Side-chain changes in a minibinder against a dipteran Mpv17-like protein

Target, an Mpv17-like protein from Diptera: MNIIKQHRIVRGMVSYALLWPVGNIVEQTLVERKSFSTIDWMRCLKFGLFGGFFVGPTLYLWMRLAGVMWPKIDVKSSLCKAVTEQVSYDPMLITTFLFGMSIFEGKSYEDSRAEVRAKFLETYRVGMVFWPIVQTVNFTFIPAKNQVIFTSFFSMLWSAFLAYMKHLQQETSHEDHMLEIHLFSY

Starting binder, 63 residues: SSSSSSSDDDDDEELLSLILKLFREFIKITLAIWSGDVSPEELAKMVIKWFATMAKVIKLDAD

In silico complex, binder last:
Amino acid sequence: MNIIKQHRIVRGMVSYALLWPVGNIVEQTLVERKSFSTIDWMRCLKFGLFGGFFVGPTLYLWMRLAGVMWPKIDVKSSLCKAVTEQVSYDPMLITTFLFGMSIFEGKSYEDSRAEVRAKFLETYRVGMVFWPIVQTVNFTFIPAKNQVIFTSFFSMLWSAFLAYMKHLQQETSHEDHMLEIHLFSY
Amino acid sequence: SSSSSSSDDDDDEELLSLILKLFREFIKITLAIWSGDVSPEELAKMVIKWFATMAKVIKLDAD
């Protein structure tokens, strides 16, 4: 029947599976200036699979665990949850995202680990500003049942940013950075 | 004995235990990616185990 209505974790999985591809489409159309006929739908599928099978369920379970640790609904508790999320959950999620997407792109195990090392810090810096604000509002004002769905809207914007970061770093800076590093090493 | 009154509390306690196991496995996967001490085959086994634990969580969440 409707497993989605009976399983709160499945609600999050569906939300992320639908909205993360939209975020990728937004980046491809607005930043990369692609038309719908030139969109790389495989990138959208990869984002949907990661969002649906990994991000949605893990976020739901994190929020459930955070609710056990800080059961009082006030701004102080919400901030505690959001800060803890930034030092525990988000580093793990960013690491697995960068590694997982690199594997999905066909990169070797070692090249995928190298991408994590190259892109983690910039990705994490942006998340450290964005997510505590979003999650404090979420934990304070949104009922626990709907917290993952609320977060999924902002995660759509986040996934557009992630798609932008992968696109930008491929085109613009790695060779120039490596040349600069070589010049300064001597 | 109060079998009907115990189901929600017992399910929550078991679900919490599985959630903690799932996050411990998530931590292990994350550390394996950073360290590189784990072969690709071993990492794949860790990911499969993680999804098996997630499946148990999803089933228990229905209660």
């Amino acid at each position: 029947m409707n497993i989605i209505k009976q399983h709160r974790i499945v609600r999050g999985m569906v939300s992320y599976a639908l909205l993360w591809p939209v975020g990728n489409i937004v980046e491809q159309t607005l930043v990369e200036r692609k038309s719908f006929s030139t969109i790389d739908w495989m990138r959208c599928l990869k984002f949907g699979l990661f969002g649906g099978f990994f991000v949605g369920p893990t976020l739901y379970l994190w929020m459930r665990l955070a609710g056990v640790m800080w059961p009082k609904i006030d701004v102080k508790s919400s901030l505690c949850k959001a800060v803890t999320e930034q030092v525990s959950y988000d580093p793990m999620l960013i690491t697995t995202f960068l590694f997982g997407m690199s594997i999905f792109e066909g990169k070797s195990y070692e090249d995928s680990r190298a991408e994590v090392r190259a892109k983690f810090l910039e990705t994490y810096r942006v998340g450290m500003v964005f997510w505590p604000i979003v999650q404090t509002v979420n934990f304070t004002f949104i009922p626990a049942k709907n917290q993952v769905i609320f977060t999924s809207f902002f995660s759509m914007l986040w996934s557009a940013f992630l798609a932008y970061m992968k696109h930008l770093q491929q085109e613009t800076s790695h060779e120039d950075h490596m040349l600069e590093i070589h010049l300064f090493s001597y | 004995s109060s079998s009907s009154s115990s189901s929600d509390d017992d399910d929550d306690e078991e679900l919490l235990s599985l959630i903690l196991k799932l996050f411990r496995e998530f931590i292990k996967i994350t550390l394996a990616i950073w360290s590189g001490d784990v072969s690709p085959e071993e990492l794949a086994k860790m990911v499969i185990k993680w999804f098996a634990t997630m499946a148990k969580v999803i089933k228990l969440d229905a209660d």

The site is mostly helical and largely hydrophobic. Target F54, L61, W62, Y89 and M92 line its middle, with H7, I9, Y60 and R64 at one end and T95, F99, Y109, R113 and F120 at the other. The binder lays two helices across it, the first bearing F23, F26 and W34, the second W50, M54 and D61. All structures and binding effects here are computed rather than measured, and may be mistaken. Changes always name binder residues, and each mutant is built on and compared with the running best, initially the starting binder.

1. S3G+L15M+F26L is predicted to be advantageous. In the first helix, F26 rests against target F54, Y89, M92 and T96, while the smaller leucine keeps only F54 and M92. Methionine at 15 lies along target R64 as leucine did, and position 3 stays clear of the target. The contacts do not explain the gain, and all three changes enter the running best.

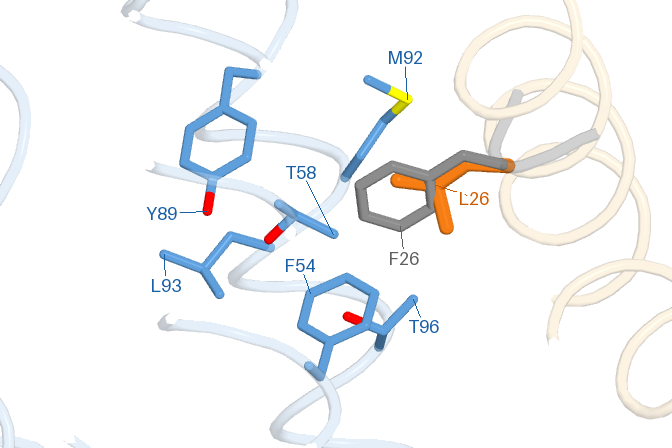
F26L near target F54, Y89, M92 and T96, with the old side chain in gray, the new one in orange and target residues in blue. Dashes in these pictures mark polar contacts in a single prediction; the discussion ignores those that don't recur across predictions.

2. D12E+W50F+D61E leaves predicted affinity about level. The longer acid at 12 forms a salt bridge with target R64. Meanwhile E61 gives up the aspartate's bridge to that arginine and its hydrogen bonds to the backbone of target R8 and I9. F50 keeps target F54 but loses T58. Gains and losses may offset each other, and the running best stays.

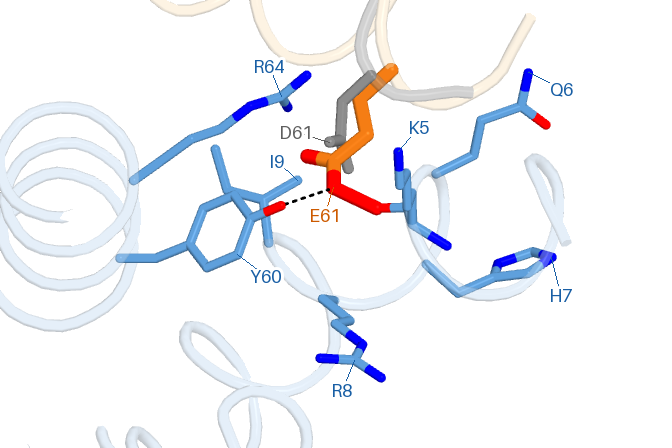
D61E beside target R8, I9, Y60 and R64.

3. S35T+K49E+W50F is predicted to be tolerated, with no gain to carry forward. Threonine at 35 only grazes target R113, where serine made a backbone hydrogen bond. Position 49 makes no lasting contact with either charge. The smaller ring at 50 again loses target T58, while neighbouring binder F51 settles against target F53.

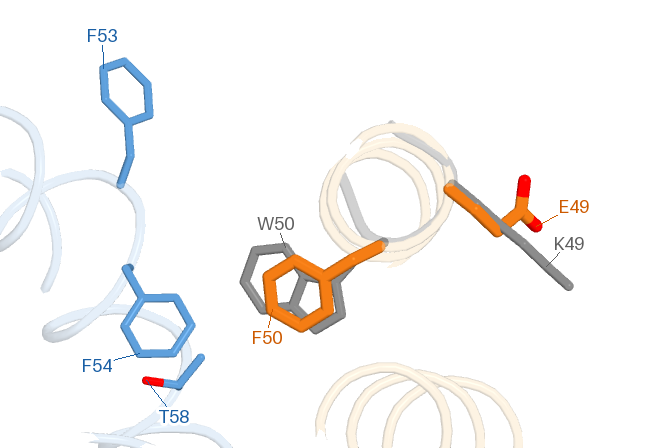
W50F and K49E, with target F53, F54 and T58.

4. L26A+P40A+A62E scores about the same as the running best and is set aside. Alanine at 26 keeps target M92 but cannot reach F54, and binder I27 slips off M92. A40 still meets target Y109, and E62 still meets H7. Position 26 apparently needs little bulk.

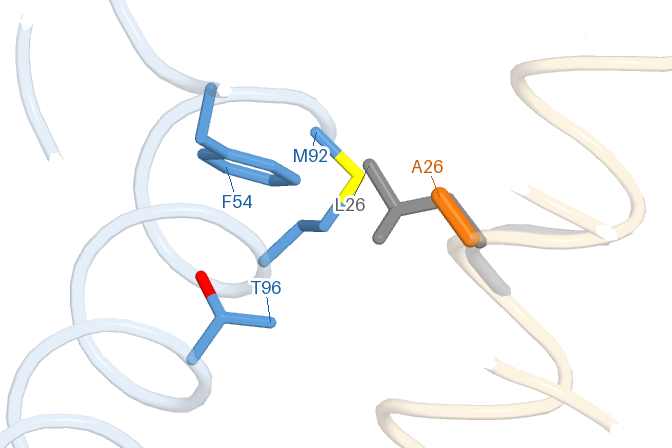
L26A facing target F54, M92 and T96.

5. T30V+D61E is expected neither to help nor to hurt. Valine has nearly the shape of threonine and sits against the same target residues, M92 and T95, so the hydroxyl seems dispensable. This time E61 retains both the salt bridge to target R64 and the hydrogen bond to Y60, though not the bonds to the R8 and I9 backbone.

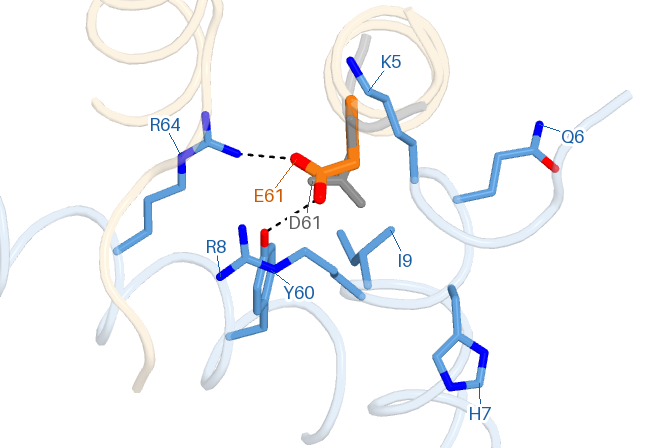
D61E with target I9, Y60 and R64 nearby.

6. G36L+S39V+D61Y is predicted to be damaging and is dropped. Tyrosine at 61 spreads over target K5, Q6, I9 and Y60 and hydrogen-bonds to R64, but lacks the charge for a salt bridge. The changes at 36 and 39, in the loop between the helices, only brush the target, yet nearby binder W34 loses its backbone hydrogen bond to target R113. Replacing a flexible glycine may strain the loop, or the ring at 61 may fit poorly; this mutant cannot separate the two.

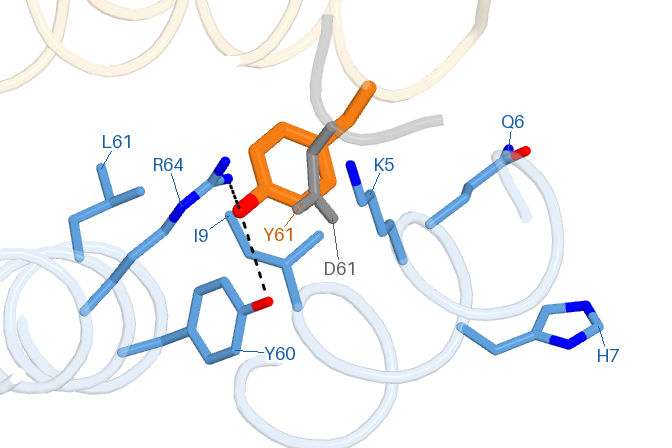
D61Y among target K5, Q6, I9, Y60 and R64.

7. With D12G+I27T+F51A, predicted affinity hardly moves. Binder D12 and F51 only skim target R64 and F53, and their small replacements lose even that. Threonine at 27 loosens the contact isoleucine made with target M92. All three positions seem peripheral, and the running best stands.

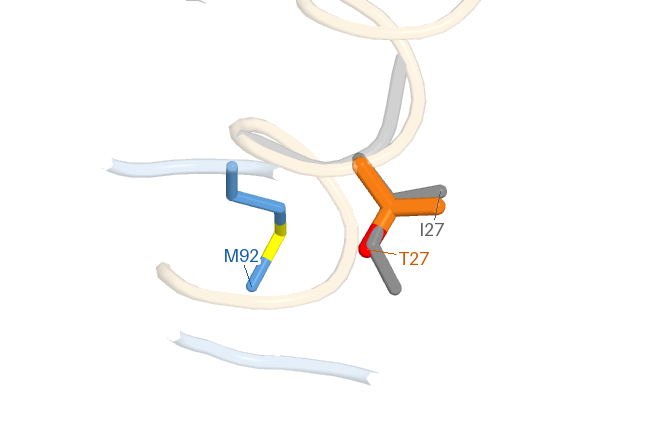
I27T next to target M92.

8. F23M+I33V+P40L scores level with the running best. In the middle of the site, flexible methionine keeps the phenylalanine's contacts with target L61 and W62 but loses Y89. V33 preserves those of isoleucine with target T95 and F99, along with the backbone hydrogen bond to R113, and L40 lies against target Y109. One nonpolar side chain can apparently stand in for another at these positions.

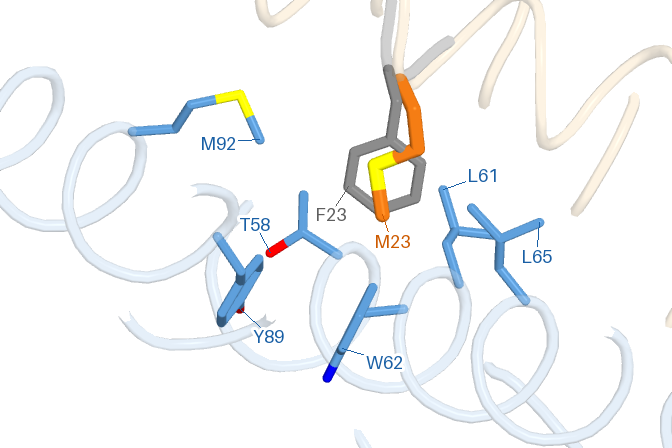
F23M beside target L61, W62 and Y89.

9. F23W+L26Q+L43V is predicted to be tolerated but is not retained. The larger ring at 23 leaves target L61 and lies against W62, S88, Y89 and M92. Glutamine at 26 keeps target F54 and M92 and adds a hydrogen bond to T96, which may offset the cost of placing an amide among hydrophobic groups. V43 trades target F99 for Y109.

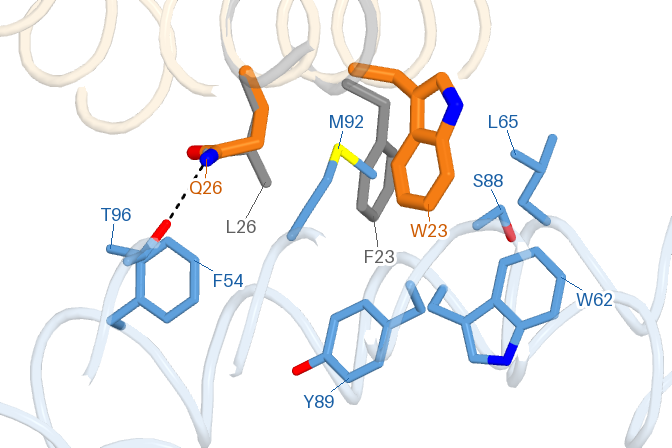
F23W and L26Q, with target F54, W62, Y89, M92 and T96.

10. L20I+D61E makes no clear difference to predicted affinity. Isoleucine, which branches closer to the backbone than leucine, makes only faint contact with target L65. E61 keeps the hydrogen bonds to target Y60 and the R8 and I9 backbone but loses the R64 salt bridge, which suggests that this ion pair is not essential.

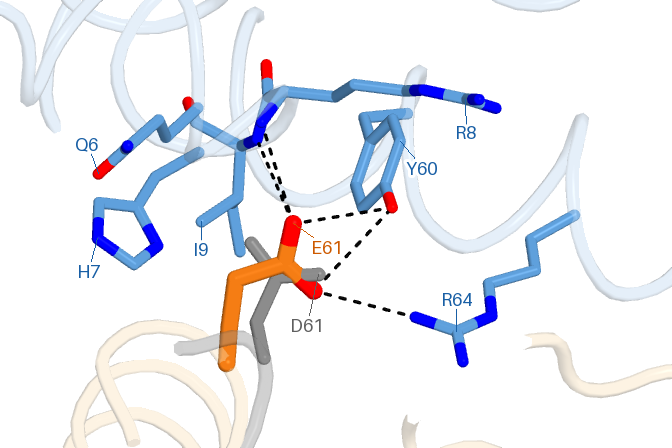
D61E near target H7, R8, I9, Y60 and R64.

11. L20I+L43R+F51M scores on a par with the running best. Arginine at 43 leaves target F99 for Y109, and the binder's backbone hydrogen bond to Y109 shifts from V38 to A32. I20 again draws away from target L65, and M51 loses a faint contact with F53. The edge around Y109 seems able to rearrange at little cost.

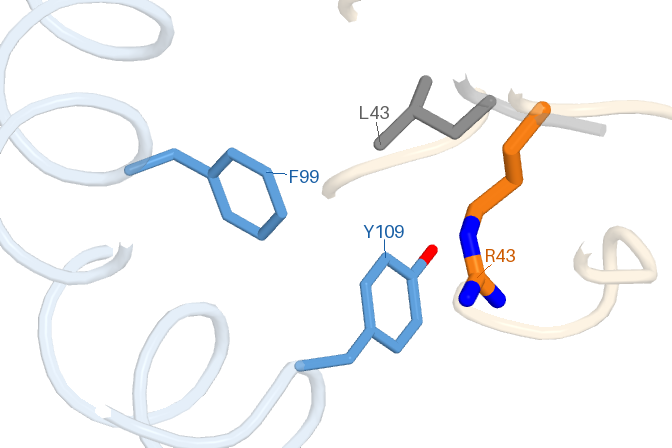
L43R alongside target F99 and Y109.

12. With S2P+W50F, predicted affinity increases. Position 2, in the N-terminal tail, makes no lasting target contact as serine or proline. F50 keeps target F54 and loses T58, and the hydrogen bonds from binder I58 to target H7 and from binder D61 to target Y60 disappear. These contacts offer no reason for the gain. W50F also appears in mutants 2 and 3 without net benefit, so it cannot be credited alone. Both changes join the running best.

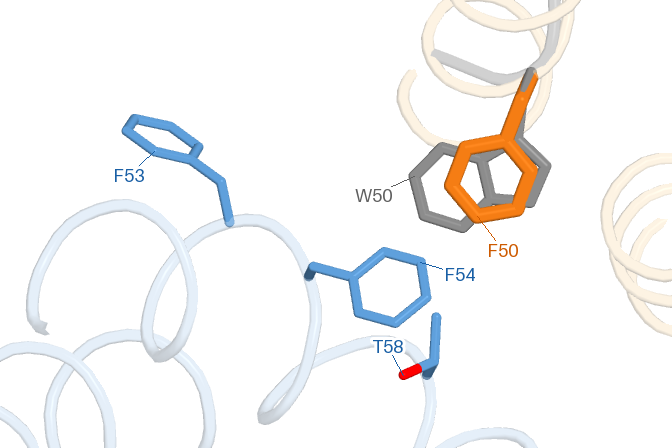
W50F facing target F53, F54 and T58.

13. D12E+I27R+K49E is expected to bind about as well as the new running best. Glutamate at 12 again reaches target R64 for a salt bridge that the shorter aspartate does not make. Arginine at 27 only grazes target M92, and position 49 stays out of contact. The added ion pair brings no net gain, perhaps because water competes for charges at the rim.

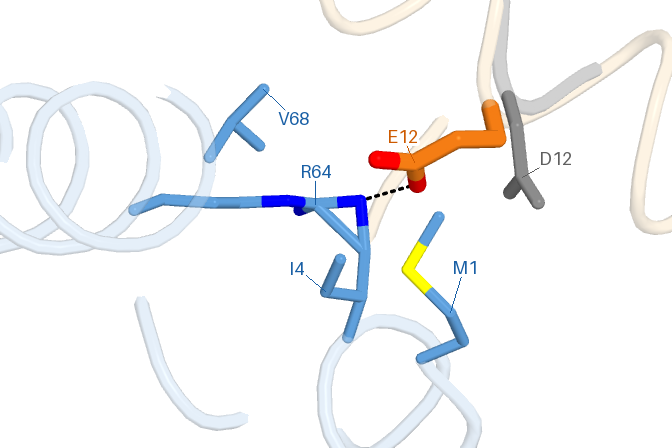
D12E with target M1, I4, R64 and V68.

14. D12E+L20I+D61E is predicted to be neutral. As in mutant 2, the salt bridge with target R64 passes from binder position 61 to 12. E61 gains a hydrogen bond to target Y60. I20 loosens its hold on target L65 while binder I19 moves onto it, so the contacts are mostly redistributed.

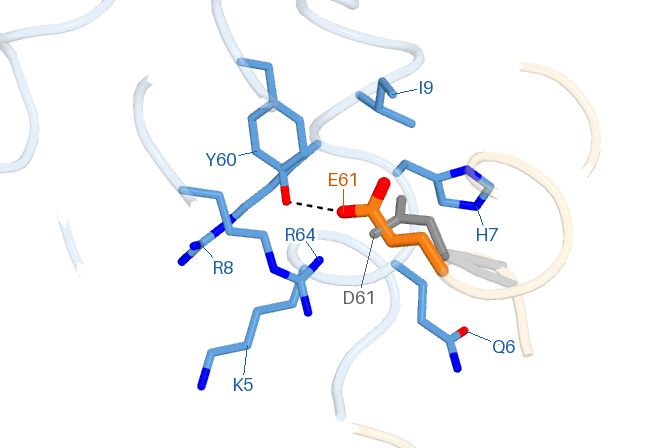
D61E in the region of target I9, Y60 and R64.

15. Predicted affinity holds steady with S17K+D61E. Neither residue at 17 engages the target, making this nearly a test of position 61 alone. Glutamate exchanges the aspartate's contact with target I9 and salt bridge with R64 for packing and a hydrogen bond with Y60. The two acids appear interchangeable.

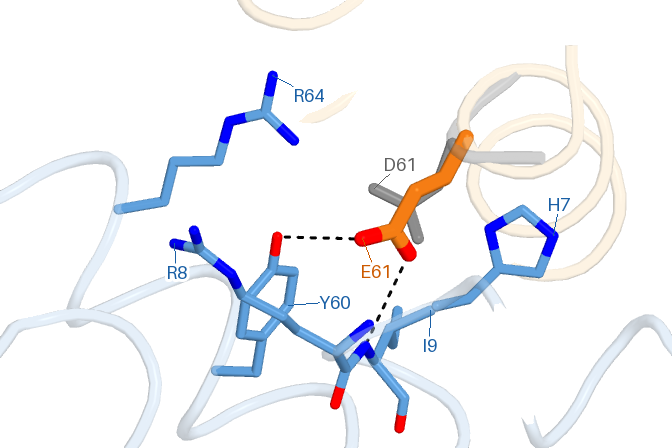
D61E by target I9, Y60 and R64.

16. F23A+I27T+P40M is predicted to be tolerated. Alanine at 23 gives up all the ring's contacts with target L61, W62 and Y89, and T27 only skims M92. M40 maintains the contact with target Y109, and binder I19 picks up L65. The contacts do not explain why so large a deletion costs so little, a reminder that a central residue need not be a critical one.

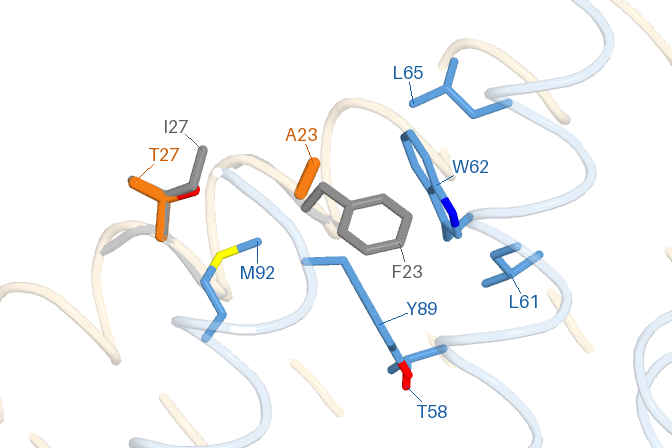
F23A and I27T, with target L61, W62, Y89 and M92.

17. S35T+E41K+D61E scores no differently from the running best. Here threonine at 35 preserves the backbone hydrogen bond to target R113, and the charge reversal at 41 lies outside the interface. E61 loses the R64 salt bridge but hydrogen-bonds to target H7, I9 and Y60, another apparently even exchange.

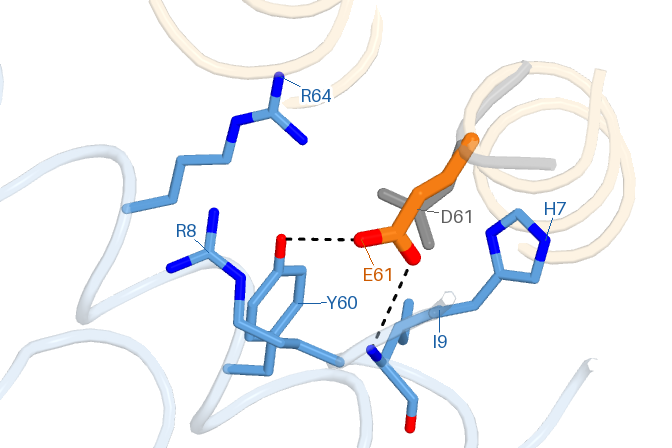
D61E amid target H7, I9, Y60 and R64.

18. W34V+M54Y+V57N is expected to hurt badly and is discarded. Binder W34 hydrogen-bonds to target T95 and nestles against T95, V116, R117 and F120; valine keeps only the backbone bond to R113. In the second helix, Y54 keeps target P57 but swaps L61 for M13, and polar N57 nearly loses L61. Binder I58, D61 and A62 also lose contacts with target M13, I9 and H7. Removing the indole is a likely cause, but disturbed packing along the second helix may matter as much.

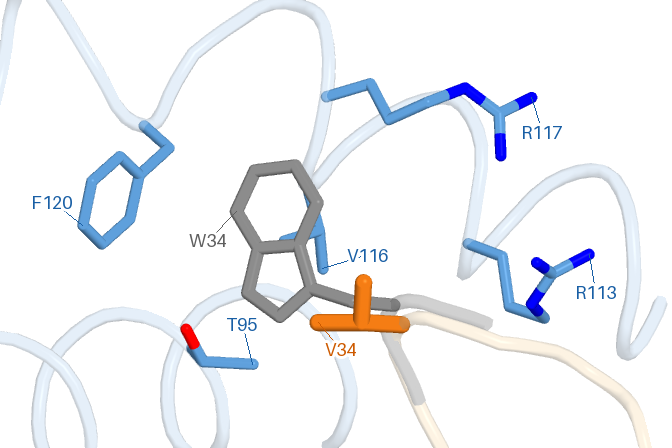
W34V with target T95, R113, V116, R117 and F120.

The best design overall is mutant 12, which differs from the start by S2P+S3G+L15M+F26L+W50F. It scores above the starting binder, and its interface is modelled with confidence.

Final binder: SPGSSSSDDDDDEEMLSLILKLFRELIKITLAIWSGDVSPEELAKMVIKFFATMAKVIKLDAD

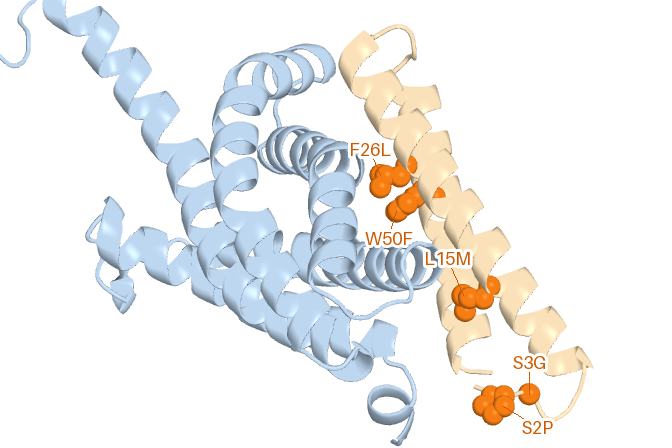
The final complex, with the target in pale blue, the binder in pale orange and the side chains that differ from the start as orange spheres.

For this target, the predictions favor keeping tryptophan at binder position 34, where it can both cover target V116, R117 and F120 and hydrogen-bond to T95. They also favor nonpolar side chains such as M54 and V57 against target P57 and L61. These three binder positions appear to carry the interface, although they are only ever changed together. The binder's backbone bonds to target R113 and its loop glycine at 36 are worth preserving, as is an acid of either length at 61, near target Y60 and R64.

Across the hydrophobic middle, the best design uses F23, L26 and F50, but more bulk is not predicted to mean tighter binding. Position 23 accepts anything tried from alanine to tryptophan, and smaller residues at 26 and 50 feature in the mutants that score higher. Positions 12, 27, 40, 43 and 51 are permissive, and a new salt bridge to target R64 shows no net benefit. The predictions argue against combining larger loop residues at 36 and 39 with an aromatic at 61, and most strongly against shrinking W34 while placing a bulky ring at 54 and a polar group at 57.